Designing a nanobody against an SCP2 domain

The target is an SCP2 domain-containing protein from Actinomycetota, or possibly one domain of it.

Target sequence: MIEDILKQFKSNLTDKNIDLSSIYFEITDIDKTFNLDSCVQINSSIEDGKFLKFKISTENLLLIVKGKKHPEDLLFNEKVKISGDISILAP

Starting nanobody: QVQLVESGGGSVQPGESLRLSCQASGRISSPLIMAWYRQAPGKQRELVARIYSDGSTEYGDSAWGRFTISRDNTRNTVYLQMTSLNVEDTAVYYCNGLFFSSVPGLLLSEYWGRGTQVTVSS

Predicted structure:
């Protein structure tokens, strides 16, 4: 399930300065969007305000979680797309 | 790993212009955020300008109206065009970059350049 993959991704993170509640994952092969902090699917469009969304397939997300691919590699190969407010990542 | 190298610093007189460059080398990925910071003697490091991967920009108070950040994606280079320089702009200017990490468990990796000196004096 995507929720379980996201829970593992979240548990593997060591970046403590990022507001995860503003980050979303759009899973392209199932056309569903999840909040990273809750790991739960949202039923509507992302609400107003600052958000950052990563568009990625289930397969590629799993490869990150397994340590087979790194986020940098997937961005370089255009397997992850980013939209929204990148300033959420700023220190 | 990524290495950030600044250039273009030097000594100038008040009212003159300088263009700083920061080139990212090493592993080839596009930065999410590139920024210029500066630190004058006895002061805290402060943000001068940021440029985001979508092209949007953000400026610190010190840059107001005089400095412009820009980038050349084909060369992985970020510029800071500084005009109307004054003595208060004397500082070491640091390039800073935020990238997707190549380390498991980290979403992001942050890199700093060694800095380039800008001196404004008559």
């Amino acid at each position: 399930m995507i929720e379980d993959i996201l829970k593992q991704f979240k548990s593997n993170l060591t970046d403590k300065n990022i507001d995860l509640s503003s980050i979303y994952f759009e899973i392209t092969d199932i056309d569903k969007t999840f909040n990273l902090d809750s790991c739960v699917q949202i039923n509507s469009s992302i609400e107003d305000g600052k958000f950052l969304k990563f568009k990625i397939s289930t397969e590629n997300l799993l490869l990150i979680v397994k340590g087979k691919k790194h986020p940098e590699d997937l961005l370089f190969n255009e397997k992850v797309k980013i939209s929204g407010d990148i300033s959420i990542l700023a220190p | 790993q990524v290495q950030l190298v600044e250039s273009g610093g030097g000594s100038v007189q008040p009212g003159e212009s300088l263009r700083l460059s920061c080139q990212a080398s090493g592993r080839i990925s596009s930065p999410l955020i590139m920024a210029w910071y500066r630190q004058a003697p006895g002061k805290q490091r402060e943000l001068v300008a940021r440029i985001y991967s979508d092209g949007s920009t953000e400026y610190g108070d010190s840059a107001w109206g005089r400095f412009t950040i820009s980038r050349d994606n084909t060369r992985n280079t970020v510029y800071l065009q500084m005009t109307s320089l004054n003595v208060e702009d004397t500082a070491v200017y640091y390039c800073n970059g935020l990238f997707f990490s190549s380390v498991p468990g980290l979403l992001l990796s942050e890199y700093w350049g060694r800095g380039t000196q800008v001196t404004v004096s008559s």

The site combines hydrophobic target residues, including F9, L13, F54, I64, F76, I82, I86 and L89, with polar ones such as D15, H70 and E72. Initially, the nanobody's CDR1 meets target E72, D73 and F76, CDR2 lies against I86, S87 and A90, and CDR3 reaches from F9 to L89. Numbering runs sequentially along each chain, without an antibody scheme.

All structures and binding effects here come from prediction, with none measured in a laboratory. Each round makes replacements in the reference, the best nanobody so far, and is compared with it.

What does L98→V/S101→T do in CDR3? It is expected to hurt, so the starting design remains the reference. Binder L98 rests on target L89, and S101 shares a backbone hydrogen bond with target E72. The variant cannot be placed reliably, perhaps because both new side chains branch near the backbone and restrict the loop.

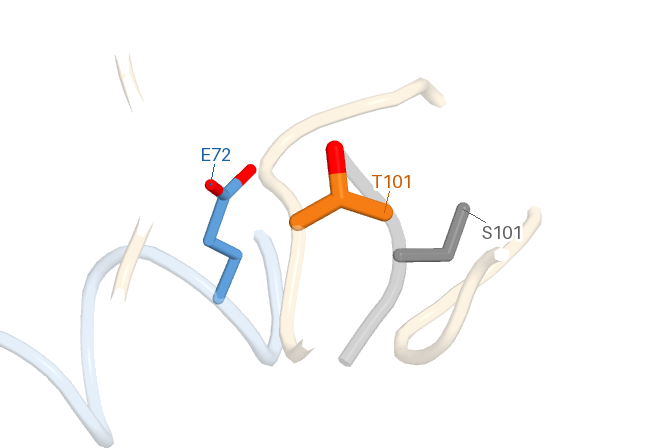
S101→T near target E72, overlaid on the earlier pose, with old side chains gray, new ones orange and target residues blue. Only one of the repeated predictions is pictured each time, with dashes for its possible hydrogen bonds; the description keeps to bonds found in a majority of the models.

How does F99→W/V103→P/L106→P fare, again in CDR3? The modelled interaction gets much stronger, making this the reference. Binder V103 only grazes target H70, whereas P103 settles against target I64, and neighboring P104 gains target N12. W99 and P106 touch the target only lightly. Prolines restrict backbone motion and may hold the loop in a fitting shape, though no replacement can be credited separately.

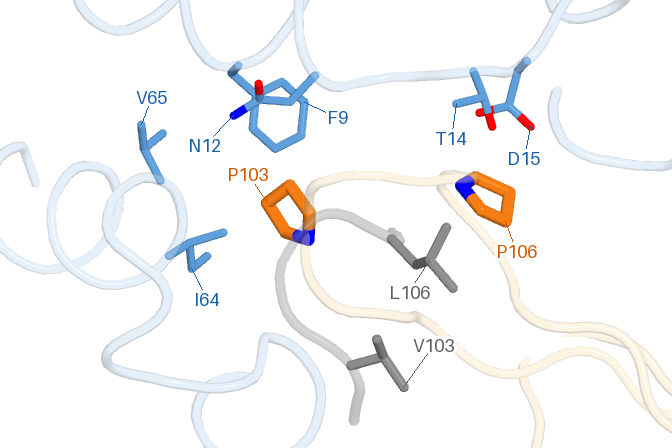
V103→P/L106→P near target F9, N12, T14, D15 and I64, with the old binder overlaid on the new pose.

What follows from P103→I/P104→H? This is computed to be strongly unfavorable. The binder's two prolines lie against target I64 and N12, and without them no dependable pose emerges. Their compact rings probably shape the loop as well as making contact.

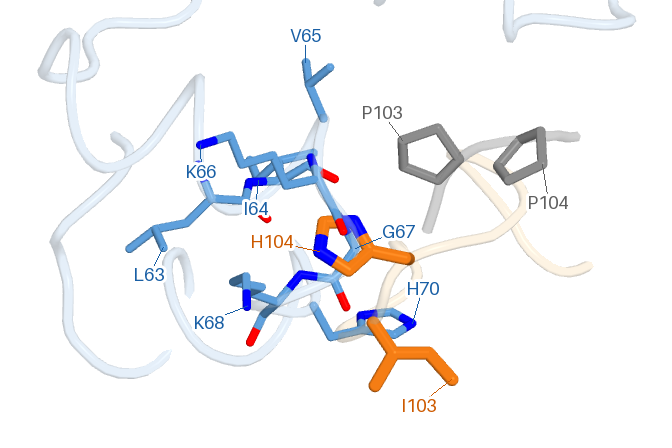
P103→I/P104→H near target I64, V65 and H70, overlaid on the earlier pose.

And D54→I/L107→H/L108→W, spanning CDR2 and CDR3? These are expected to reduce affinity sharply, and the binding arrangement becomes uncertain. In the reference, binder D54 touches target I86, L107 nestles among target L13, I18 and L89, and L108 also meets L89. A polar histidine and a bulky tryptophan may fit this hydrophobic patch poorly.

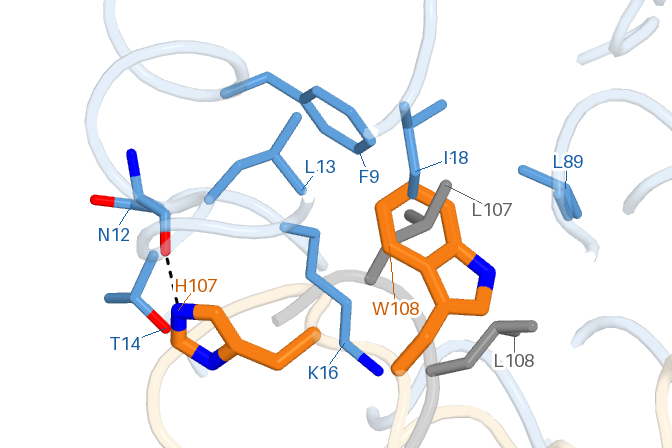
L107→H/L108→W near target F9, L13, I18 and L89.

Where does S29→G/S101→M/P106→T lead? The modelled interaction gets much weaker, and the nanobody shifts. Glycine lacks the hydroxyl of binder S29, and the hydrogen bond to target E72 disappears. M101 reaches target P71 and T106 brushes target N12, but binder L98, S102 and P103 lose their contacts with target P91, H70 and I64.

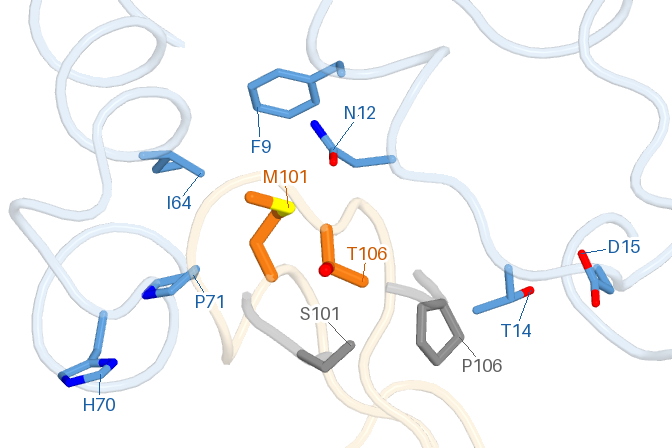
S101→M/P106→T near target N12, T14, H70 and P71.

What about S53→I/S101→Y/P104→N? The set is expected to hurt badly. Binder I53 remains marginal, Y101 finds no lasting partner, and N104 gives up the proline's contact with target N12. As the pose moves, CDR1 also loses packing against target E72 and F76, suggesting that changes in one loop can unseat another.

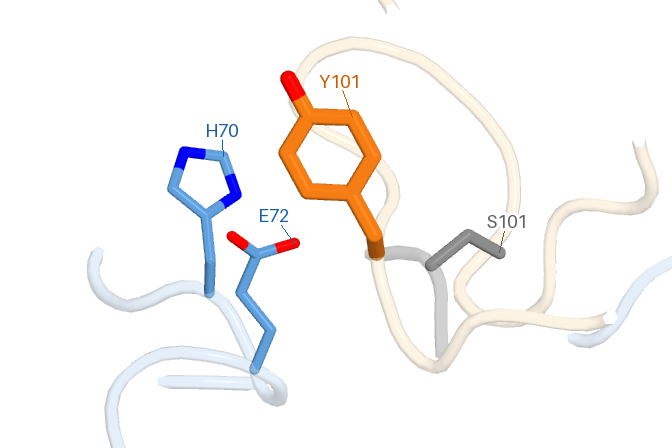
S101→Y near target H70 and E72.

How does I28→P/L98→K/P106→A compare? It is computed to be unfavorable. In CDR1, P28 keeps target E72 but loses F76. Binder A106, whose backbone has the NH that proline lacks, gains a hydrogen bond to target T14. However, K98 abandons target P91, a nonpolar partner probably better suited to leucine than to a charged side chain.

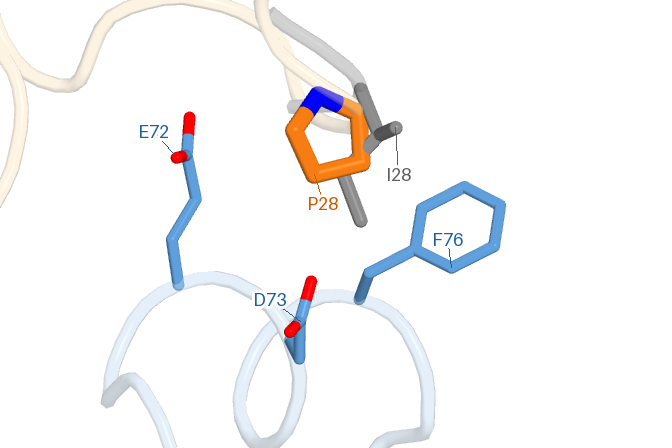
I28→P near target E72, D73 and F76.

What happens with P103→L/L107→R? Affinity is expected to fall steeply, and no trustworthy pose is found. The variant removes the binder proline on target I64 and puts a charge where leucine meets target L13, I18 and L89. Although acidic target D15 is nearby, it bonds to the binder's backbone there and need not favor arginine.

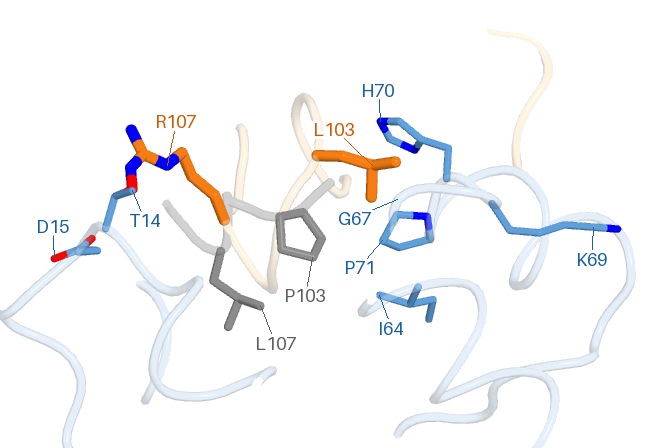
L107→R/P103→L near target T14, D15, I64 and H70.

What is the effect of S53→A/W99→I? The modelled interaction gets weaker. Binder position 53 still just skims target I86, and I99 makes fuller contact with target E72 than the tryptophan does. Meanwhile, binder R27 switches its salt bridge from target E72 to D73, and I28 leaves target F76. These exchanges offer no clear explanation.

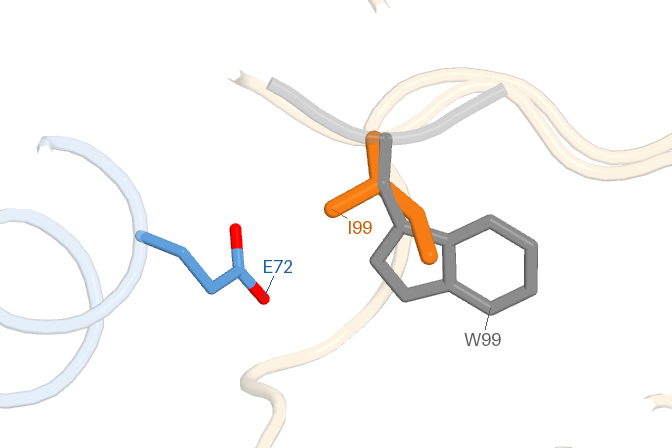
W99→I beside target E72.

How does Y52→M/F100→L turn out? It is expected to enhance affinity and becomes the reference. In CDR2, M52 keeps target I86 and S87 but drops A90. In CDR3, L100 trades the phenylalanine's contacts with target F54, L75, I82 and L89 for P71. Binder L32, I33 and S102 gain target I82, I86 and P71, respectively, so the smaller side chain may let its neighbors settle closer.

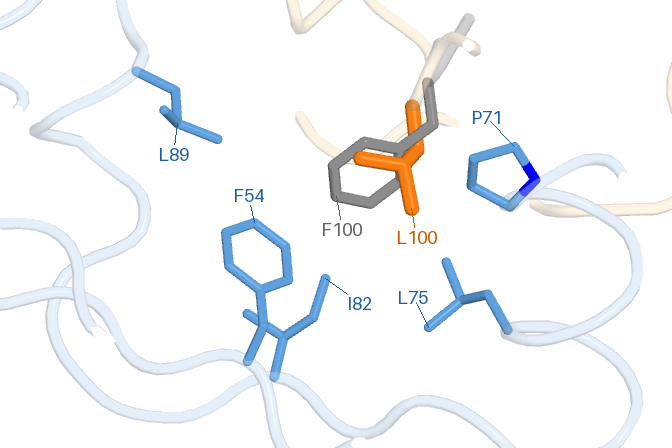
F100→L among target F54, P71, L75, I82 and L89.

What comes of R27→N/I28→R/L100→V? The combination is computed to be highly unfavorable. Binder N27 replaces a salt bridge to target E72 with a hydrogen bond, R28 forms a salt bridge to target D73, and V100 adds target L75 to its contact with P71. These plausible contacts do not account for so large a decline.

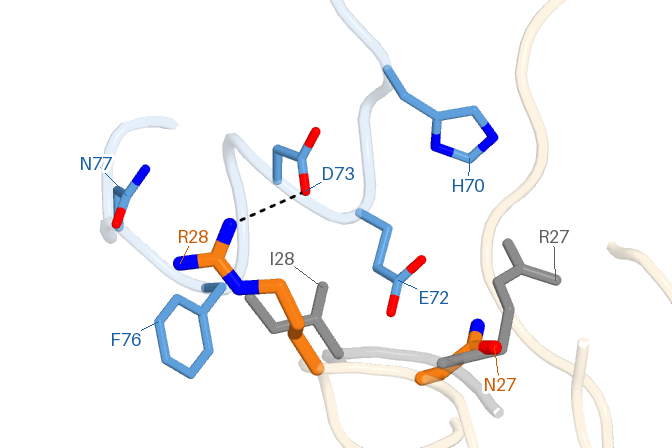
I28→R/R27→N near target H70, E72, D73 and F76.

How does the nanobody respond to I28→P/P103→V/L108→F? The modelled interaction weakens greatly. Binder P28 loses target F76 and the backbone hydrogen bond to E72. V103 meets target N12 and L13 but lets go of F9 and I64. F108 reaches target I18 and F54, yet neighboring L107 loses target L13, hinting that extra bulk disturbs the loop's fit.

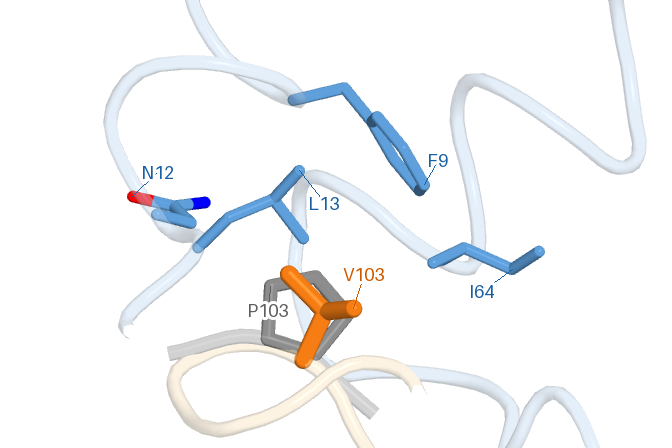
P103→V near target F9, N12, L13 and I64.

What does S101→E/L107→D bring? It is expected to hurt severely, leaving no credible pose. Binder position 101 lies near acidic target E72, while L107 sits against target F9, L13 and I18, beside D15. Both charge repulsion and the cost of burying a carboxylate could contribute.

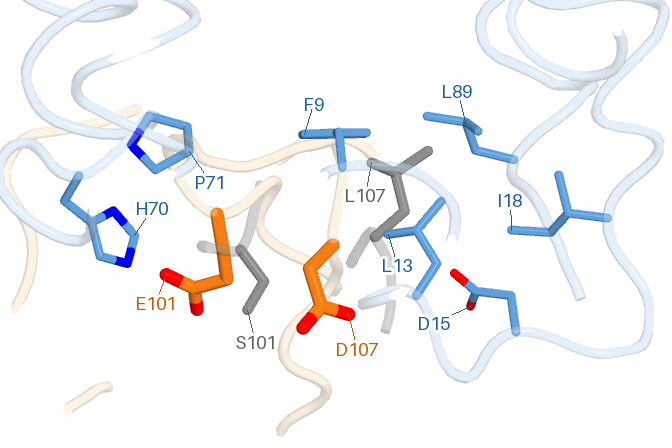
L107→D/S101→E near target F9, L13, D15, I18 and H70, overlaid on the earlier pose.

And S102→A/P106→L/L108→Y? These are expected to reduce affinity greatly. Binder A102 retains target H70 but loses P71, L106 hardly reaches target L13, and Y108 adds target I18. Binder L32, L98 and P104 lose target I82, P91 and N12, so the larger side chains may cost more elsewhere than they gain locally.

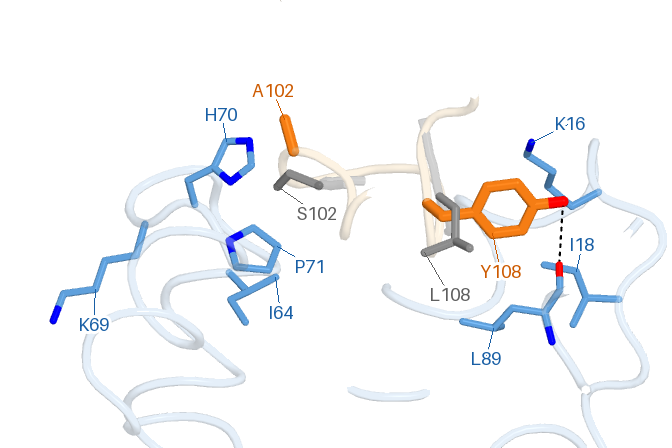
S102→A/L108→Y near target I18, H70, P71 and L89.

Where does S29→T/P106→M/L107→D leave the design? It is computed to be very unfavorable, with no well-defined pose. Binder S29 contacts target E72 in the reference, and P106 is peripheral. The likeliest culprit is aspartate facing target F9, L13 and I18, since every variant with a polar or charged residue at binder position 107 lacks a reliable pose.

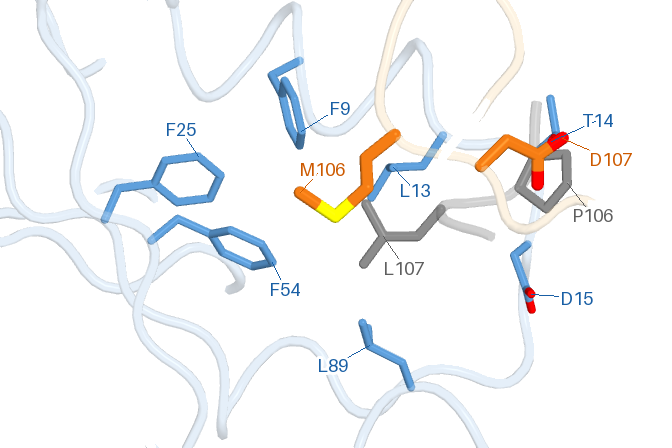
L107→D/P106→M near target F9, L13, T14 and D15.

What results from I28→P/S30→L/M52→Y? It is expected to help and becomes the reference. The restored binder Y52 regains target A90, P28 rests on target F76, and L30 has no stable target contact. Binder R27 loses its salt bridge to target E72 but hydrogen-bonds to H70. Because I28→P also appears in two unfavorable variants, its own contribution remains uncertain.

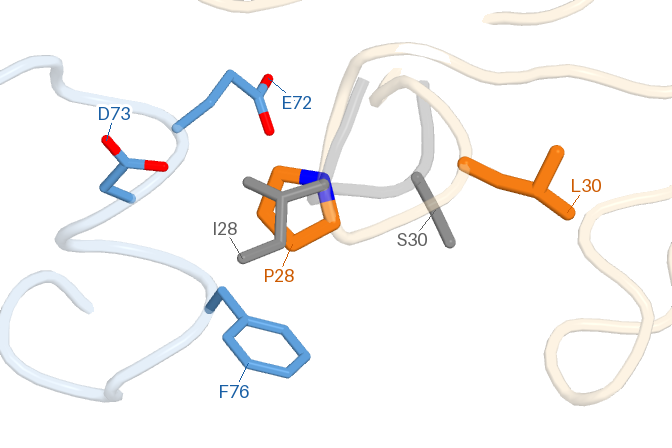
I28→P/S30→L near target E72, D73 and F76.

This design is the best overall, carrying I28→P/S30→L/F99→W/F100→L/V103→P/L106→P. Its interface is confidently modelled, and its predicted binding is far better than the starting nanobody's.

Final nanobody: QVQLVESGGGSVQPGESLRLSCQASGRPSLPLIMAWYRQAPGKQRELVARIYSDGSTEYGDSAWGRFTISRDNTRNTVYLQMTSLNVEDTAVYYCNGLWLSSPPGPLLSEYWGRGTQVTVSS

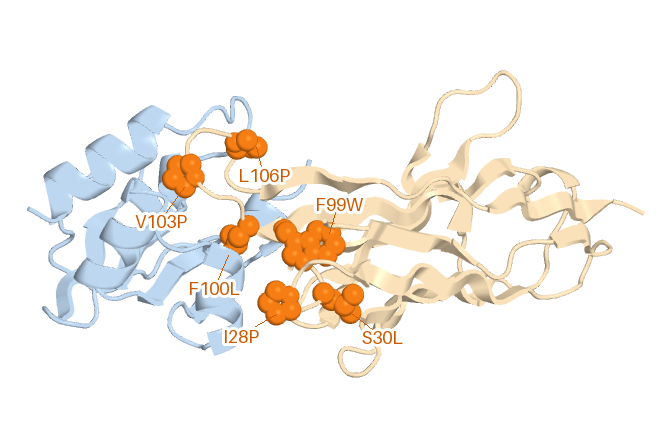
The final complex, with the target pale blue, the binder pale orange and side chains that differ from the start as orange spheres.

The predictions favor a proline-rich CDR3 with moderately sized hydrophobic side chains. Binder P103 lies on target F9 and I64, P104 on N12, and L107 on F9, L13 and L89, with backbone hydrogen bonds from binder G105 and L107 to target N12, T14 and D15. Leucines at binder positions 98, 100 and 108 cover target P91, F54 and P71, and L89, respectively. Around them, binder I33 and Y52 supply nonpolar and aromatic surface for target I86 and A90, while P28 meets target F76 and R27 offers a polar partner to target H70.

The predictions discourage polar or charged side chains at binder position 107, aromatic rings at 108, and replacing the CDR3 prolines or the small S101. Since replacements always come in groups, these preferences are inferred from recurring patterns and are not established one by one.